# Nanobody design against a nucleotidyltransferase family protein from Enterococcus innesii

Target sequence: MMYTLTEIKQIVLPIAKKYGVAEMYLFGSYARGEADEQSDLDFAVKEDASGYLIDHYFSFVEELETAFQKEIDLIFLDSVNESATRFANRFAPRFEKDKVKVA

Starting nanobody, numbered sequentially like the target: QVQLVESGGGLVQPGGSLRLSCAASRSIEDFIRLGWYRQAPGKERESVASHFPNRMILYADSVKGRFTISRDNAKNTVYLQMNSLKPEDTAVYYCTTKDLDDPDKSWGQGTQVTVSS

Predicted structure:
């Protein structure tokens, strides 16, 4: 199944609020408009001050996978921004170009 | 496309330990996430451990304190150390990676872990 950006935002928002997500971005093929029926949904998140998201990461991913009936790949913005310089130089420019805020 | 080969599975008594290895065909420094999933007979595949670029590591509640994911960048290998194994840990274990340039996860063929008395 493929989703529009509007549909993605509608599904994500209540789940993201439940798990203490401060910011959530779509990236990858969906963000680039290149997705097909088999494409994963790729998200990057920033947690709020509660720390709830870190403690419940796998539950959050599982709830998203259930809601979308698709594979979800979810990374943390801080893990990218604080990574080794080589990785950050490769990923950050592409992510900033592609990202779409969904929550 | 990266090739992933899991090994180290086997039959073990409850309370025992196993160390799984996942050899990648290229540098694992380029992946935005490394992980281990498992699938028991008749169940859906579930994520058990994820390793992120800044060395953040997260575990499913069912394996916290018992399983440890690690990596050796020089050998392009990801590991899963499994201690205090229980019968409910019986599953095929899959290594998975997410690449910057590939829209889909890469998966290995899996390695069987059986915990039985």
């Amino acid at each position: 199944m493929m989703y529009t950006l509007t549909e993605i935002k509608q599904i994500v928002l209540p789940i993201a609020k439940k798990y203490g997500v401060a910011e959530m971005y779509l990236f990858g093929s969906y963000a680039r408009g290149e997705a097909d029926e088999q494409s994963d949904l790729d998200f990057a998140v920033k947690e709020d001050a509660s720390g709830y998201l870190i403690d419940h990461y796998f539950s959050f991913v599982e709830e998203l996978e259930t809601a979308f009936q698709k594979e979800i790949d979810l990374i943390f913005l801080d893990s990218v921004n604080e990574s080794a310089t080589r990785f950050a130089n490769r990923f950050a420019p592409r992510f900033e170009k592609d990202k779409v805020k969904v929550a | 496309q990266v090739q992933l080969v899991e090994s180290g599975g086997g039959l073990v008594q409850p309370g025992g330990s196993l160390r799984l290895s996942c050899a990648a065909s290229r540098s694992i420094e380029d992946f935005i996430r490394l992980g281990w999933y498992r699938q028991a007979p008749g169940k859906e595949r579930e994520s058990v451990a994820s390793h992120f670029p800044n060395r953040m590591i997260l575990y499913a509640d069912s394996v916290k304190g018992r399983f440890t994911i690690s990596r050796d960048n020089a050998k392009n290998t990801v590991y899963l150390q499994m201690n205090s194994l229980k019968p409910e840990d019986t599953a095929v274990y899959y290594c998975t990676t997410k690449d910057l340039d590939d829209p889909d996860k890469s998966w290995g063929q899996g390695t069987q872990v059986t915990v039985s008395s």

All structures and effects on binding described here are computed predictions, not measurements.

## CDR1 and CDR3 at the target's aromatic patch

Round 1 makes the swaps D30W/L100F, and the complex is predicted to bind far more tightly than the starting one. In CDR1, Asp30 forms salt bridges with target Arg86 and Arg90; Trp30 instead lies against both arginines, Phe87 and Phe91. In CDR3, Leu100 rests on target Arg90 and Phe91, whereas Phe100 reaches Phe27, Val80, Phe91, Arg94 and Phe95. Larger rings plausibly cover this aromatic patch better, although the round cannot apportion the credit. This variant becomes the template, the best design so far, on which new swaps are made.

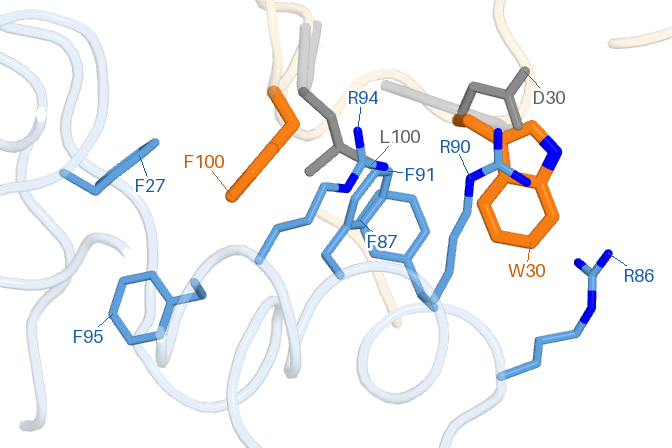
D30W/L100F beside target Phe27, Arg86, Phe87, Arg90 and Phe91, with old side chains gray, new ones orange and target residues blue. Here and below, any dashes link polar atoms that lie close in one sampled model; the discussion ignores those that don't recur across predictions.

Carrying W30D/R33T in round 2, the binder is predicted to bind less well than the template. Asp30 regains its salt bridges but leaves the target's phenylalanines. Thr33, also in CDR1, loses the arginine's salt bridge to target Asp73 and only grazes Leu74 and Ile75. Either loss could matter, and both swaps are dropped.

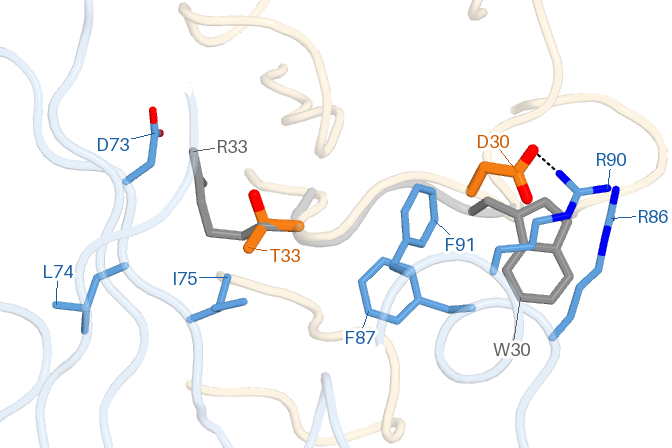
W30D/R33T with target Asp73, Arg86, Phe87, Arg90 and Phe91.

With I32Y/K105Y in round 3, binding probably deteriorates sharply. In the template, CDR1's Ile32 nestles among target Phe27, Ile75, Phe87 and Phe91, while CDR3's Lys105 touches Glu71 and hydrogen-bonds to Asp40 and the Ile72 backbone. The variant cannot be placed reliably, so crowding at 32 and lost charge at 105 remain conjectures.

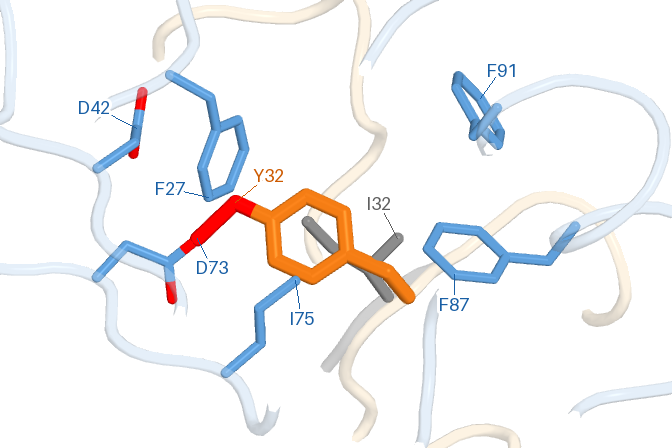
I32Y with target Phe27, Ile75, Phe87 and Phe91.

## CDR2 and the neighboring loops

Round 4 tests Y59F, which is classed as neutral for predicted affinity. Either ring at this CDR2 position merely brushes target Phe58, so the hydroxyl seems to contribute little. The template keeps Tyr59.

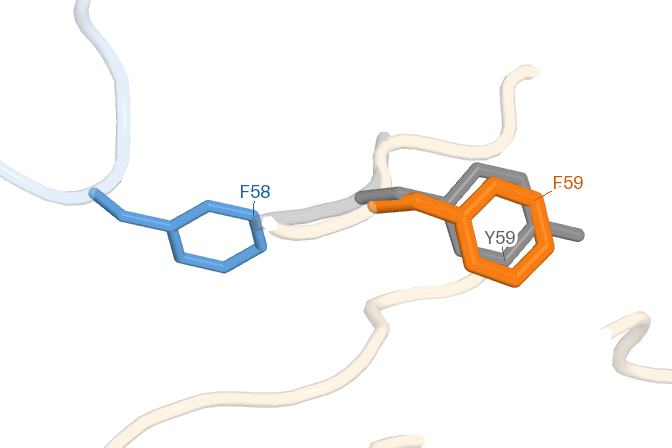
Y59F beside target Phe58.

In round 5, the expected effect of N54R on affinity is strongly detrimental. CDR2's Asn54 sits lightly against target Asp78, Ser79, Thr85 and Phe87. Arg54 gains a salt bridge to Glu82 and contact with Thr85, while binder Lys105 loses contact with target Glu71. These changes do not explain so large a decline, but they show that a new salt bridge need not improve a design.

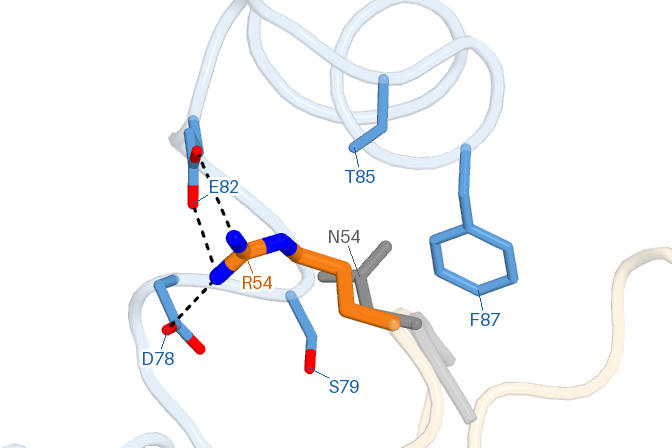
N54R with target Asp78, Ser79, Glu82, Thr85 and Phe87.

The S50A/P103Q complex of round 6 is modelled as binding about as tightly as the template. Ala50 in CDR2 keeps the serine's contact with target Phe58. In CDR3, Pro103 only skims target Ser29, Asp40 and Asp42, and Gln103 finds no steady partner. Little is apparently at stake in either swap, and neither is kept.

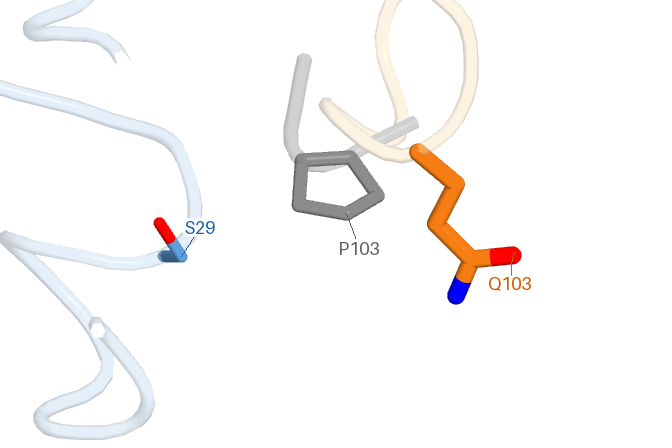
P103Q near target Ser29.

Carrying W30Q/K105Y in round 7, the binder is greatly impaired in predicted binding. The swaps remove the ring covering target Phe87 and Phe91 and the positive charge near Glu71, and no dependable arrangement emerges. K105Y is shared with round 3, which casts suspicion on it, but it is never tested alone.

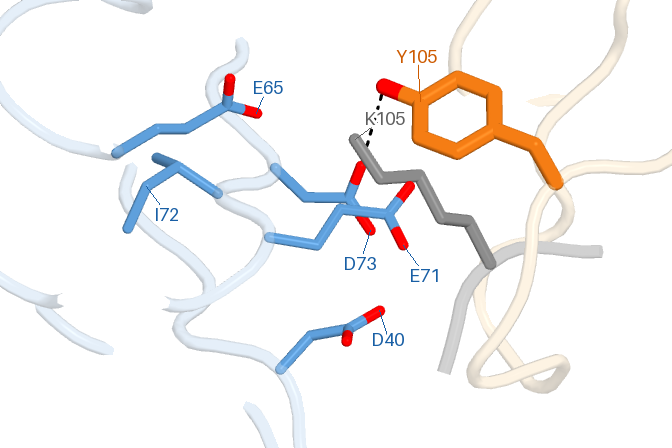
K105Y with target Asp40, Glu71, Ile72 and Asp73.

For E29D/F52H in round 8, binding probably deteriorates greatly. Asp29 in CDR1 preserves the glutamate's salt bridge to target Arg86. In CDR2, Phe52 lies against target Tyr57, Ile75 and Phe76; His52 hydrogen-bonds to Tyr57 and the Leu74 backbone but leaves Ile75 and Phe76. Binder Trp30 also loses target Phe87 and Phe91. The polar ring may suit this hydrophobic surface poorly, though the pair does not isolate it.

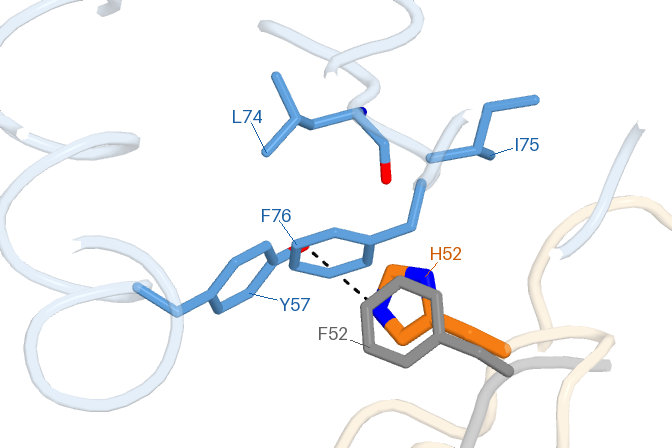
F52H with target Tyr57, Leu74, Ile75 and Phe76.

Round 9's L58A is classed as affinity-neutral in the prediction. CDR2's Leu58 touches target Tyr57, Phe58 and Phe76, and alanine retains Tyr57 and Phe58. Contacts elsewhere shift in both directions, but the leucine's bulk appears dispensable. The template is unchanged.

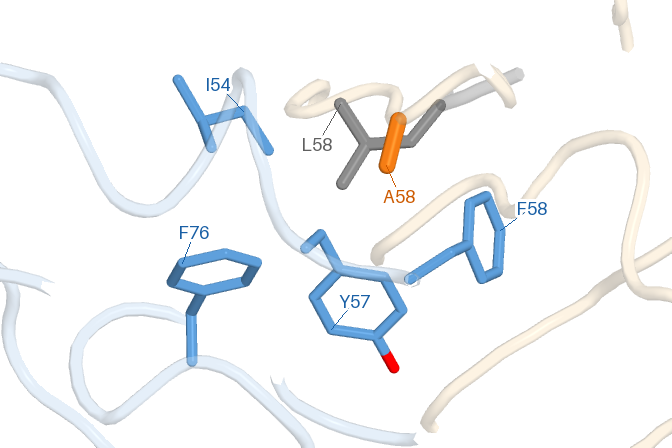
L58A with target Tyr57, Phe58 and Phe76.

Round 10 tries E29D alone, and no appreciable effect on affinity is expected. The salt bridge to target Arg86 gives way to a backbone hydrogen bond with the same residue. Glu29 stays, and its tolerance of shortening points to F52H as the likelier cause of round 8's decline.

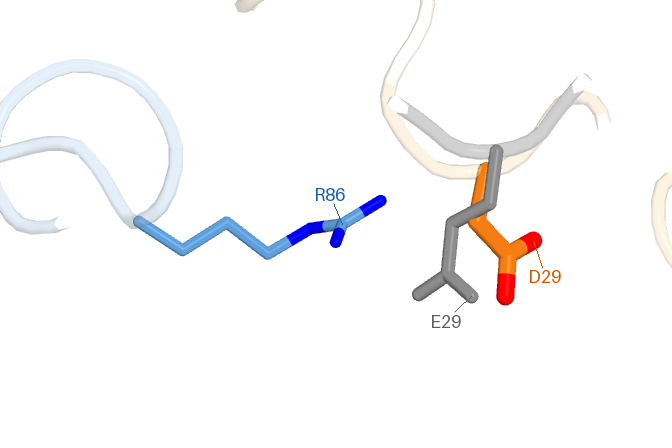
E29D beside target Arg86.

In round 11, the P53S complex is predicted to bind less tightly than the template. CDR2's Pro53 rests against target Ser79 and Phe87. Serine hydrogen-bonds to Ser79 and still touches Phe87, but binder Ile32 loses target Phe27 and Phe91. A small polar side chain may support this hydrophobic cluster less well.

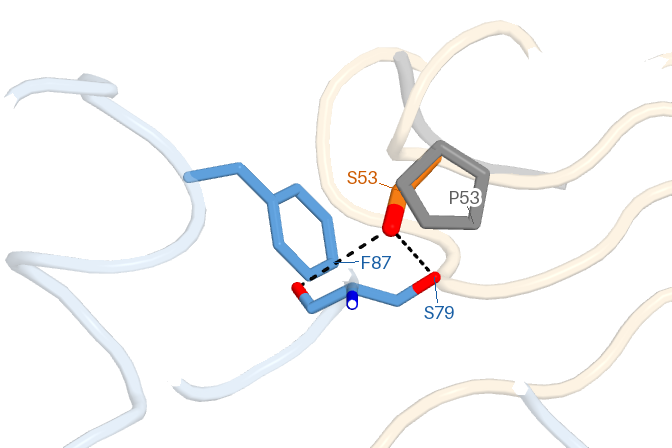
P53S with target Ser79 and Phe87.

## The acidic surface and the adjoining aromatic patch

Carrying D104R in round 12, the binder is improved in predicted binding. CDR3's Asp104 hydrogen-bonds to the backbone of target Asp40 but brings like charges together. Arg104 instead forms a salt bridge with Asp36 and lies against Gln38. Target Asp40 also gains a salt bridge with binder Lys98 and a backbone hydrogen bond with binder Pro103. Reversing the charge plausibly lets CDR3 settle on this acidic loop, and D104R joins the template.

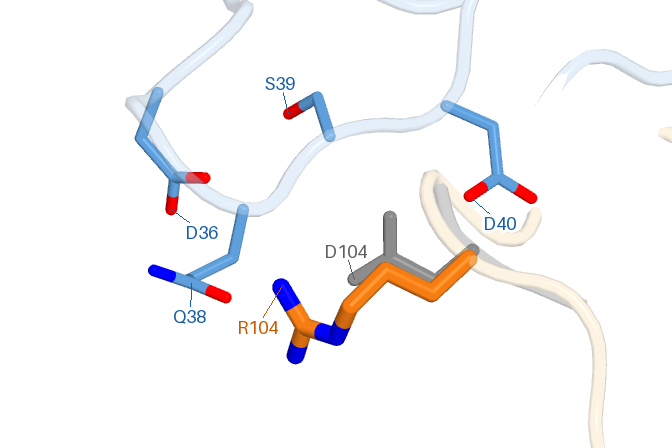
D104R with target Asp36, Gln38, Ser39 and Asp40.

With W30D alone in round 13, binding probably deteriorates. Aspartate again pairs with target Arg86 and Arg90 but gives up the tryptophan's contacts with Phe87 and Phe91. This isolates position 30 and suggests that covering the patch is worth more than matching its charges.

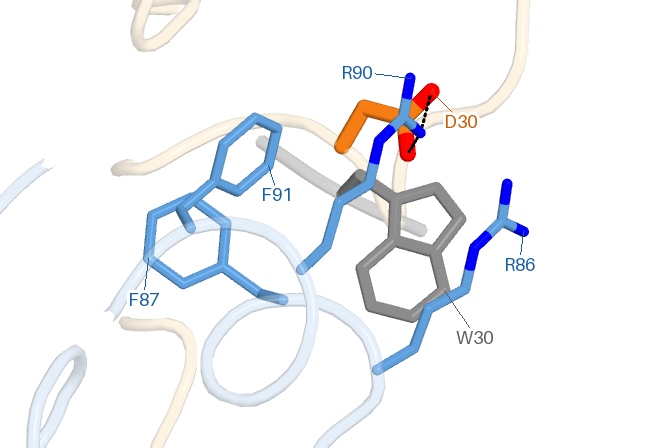
W30D with target Arg86, Phe87, Arg90 and Phe91.

Round 14's K98F is classed as reducing predicted affinity. CDR3's Lys98 forms salt bridges with target Asp40 and Asp42, whereas phenylalanine lies against Phe27, Asp73 and Ile75. Binder Pro103 also loses its backbone bond to target Asp40. The added hydrophobic contact apparently cannot replace a positive charge among these carboxylates.

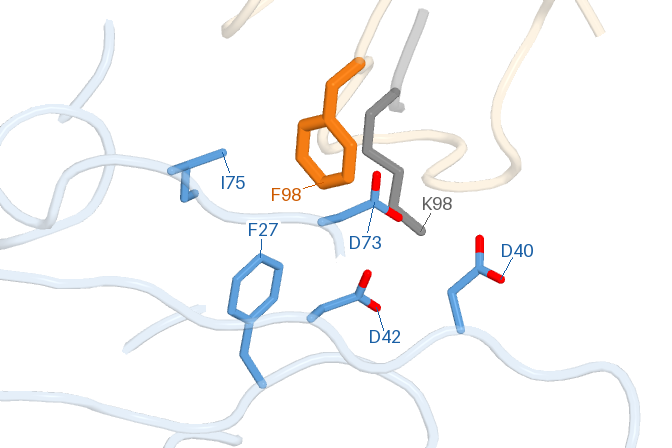
K98F with target Phe27, Asp40, Asp42, Asp73 and Ile75.

In round 15, R33T alone is expected to have little effect on affinity. Threonine gives up the salt bridge to target Asp73 and only grazes Leu74 and Ile75, but binder Lys98 switches from target Asp40 to Asp73, perhaps compensating. Arg33 stays, and round 2's decline now looks mainly due to W30D.

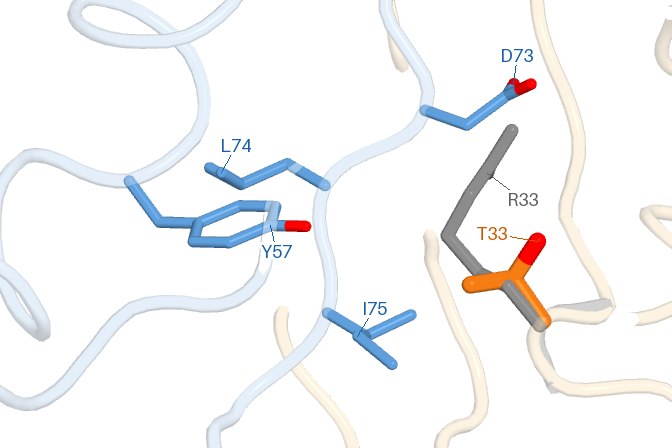
R33T with target Asp73, Leu74 and Ile75.

The R104P complex of round 16 is modelled as binding less tightly than the template. Proline loses the salt bridge to target Asp36 and scarcely meets Gln38 or Asp40, and binder Pro103 loses its backbone bond to Asp40. Arginine therefore seems to offer more than the absence of a negative charge, although proline may also constrain the loop.

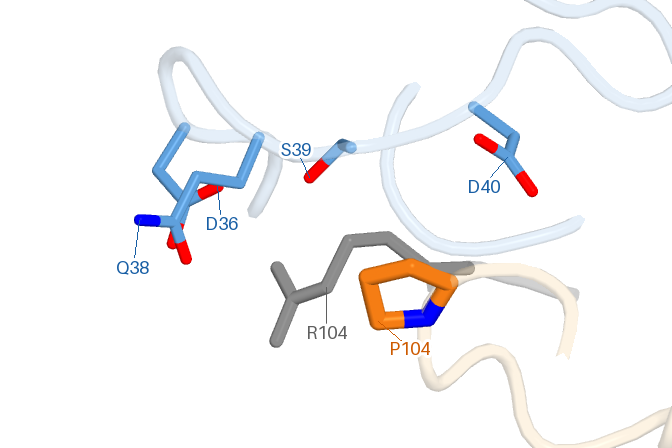
R104P with target Asp36, Gln38 and Asp40.

## The loops around target Phe87

Carrying W30D/P103T in round 17, the binder is impaired in predicted binding. Asp30 pairs with target Arg86 and Arg90 and touches Phe91, but loses Phe87. Thr103 keeps the backbone bond to target Asp40 while trading contact with Ser39 for Ser29. Given round 13, W30D could account for the decline by itself.

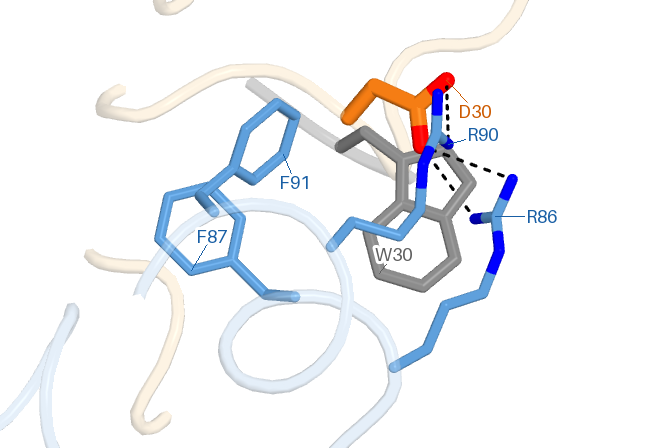
W30D with target Arg86, Phe87, Arg90 and Phe91.

For F31W/F52L in round 18, binding probably weakens. Either ring at CDR1 position 31 only brushes target Phe87. Leu52 keeps the phenylalanine's contacts with target Tyr57 and Phe76, though binder Leu58 loses Phe76. The contacts offer no clear explanation, and neither swap can be singled out.

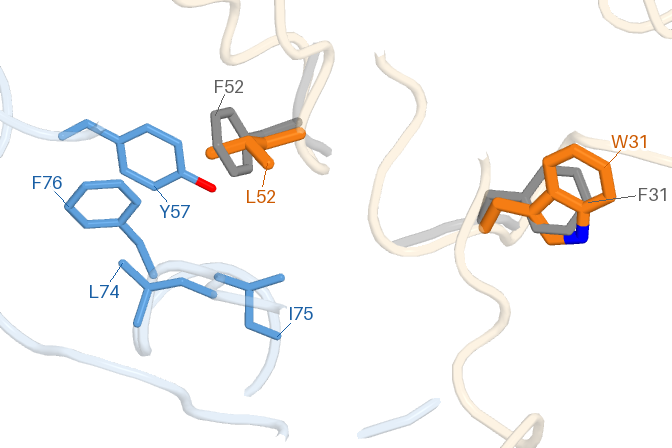
F31W/F52L with target Tyr57, Leu74, Ile75 and Phe76.

Round 19 tests P53L, classed as neutral for predicted affinity. Leucine keeps target Phe87 and exchanges Ser79 for Phe91, while binder Ile32 shifts from Phe87 to Phe91. Set beside P53S, this suggests that nonpolar character matters more here than proline's rigidity. The template keeps Pro53.

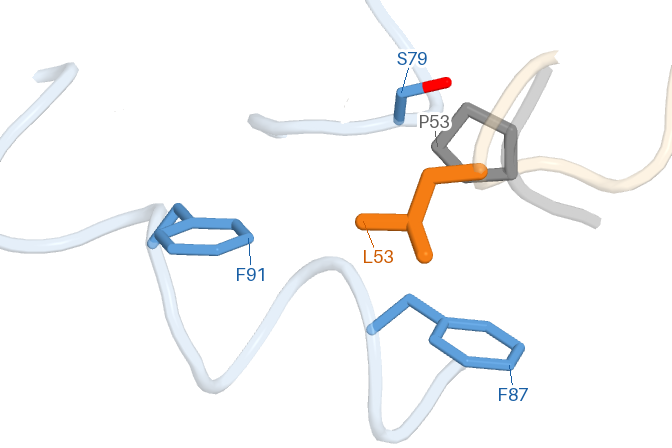
P53L with target Ser79, Phe87 and Phe91.

## What the target asks of a binder

The best design carries D30W/L100F/D104R. It is predicted to bind far better than the starting nanobody, with moderate confidence in the modelled interface.

Final sequence: QVQLVESGGGLVQPGGSLRLSCAASRSIEWFIRLGWYRQAPGKERESVASHFPNRMILYADSVKGRFTISRDNAKNTVYLQMNSLKPEDTAVYYCTTKDFDDPRKSWGQGTQVTVSS

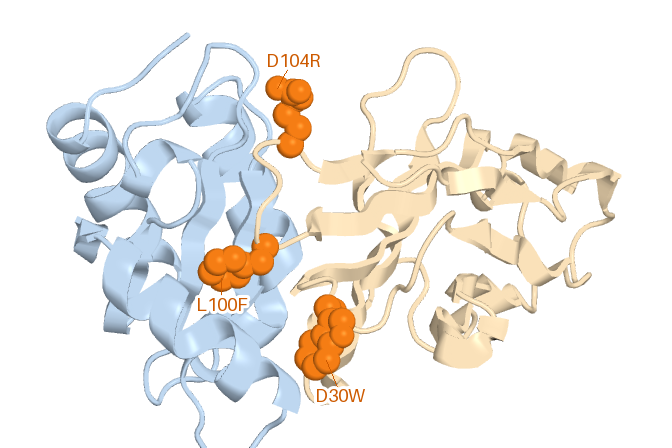
The final complex, with the target pale blue, the binder pale orange and the side chains that differ from the start as orange spheres.

The predictions favor large aromatic side chains over the target's Phe87, Phe91 and neighboring arginines. Binder Trp30 has direct support, while Phe100 is tested only alongside it. Nonpolar neighbors complete the cover: Ile32, proline or leucine at 53, and probably Phe52 against target Tyr57 and Phe76.

Facing the target's Asp36, Asp40, Asp42, Glu71 and Asp73, the predictions favor positive charge in CDR3: Lys98, Arg104 and, less certainly, Lys105. Binder positions 29, 33, 58 and 59 tolerate the swaps tried, as do 50 and 103 together.

The predictions disfavor aspartate at 30, serine at 53, arginine at 54, phenylalanine at 98, aspartate or proline at 104, and probably histidine at 52. Tyrosine at 105 is also suspect. On this target, a new salt bridge or hydrogen bond appears to be a poor trade when it costs hydrophobic cover.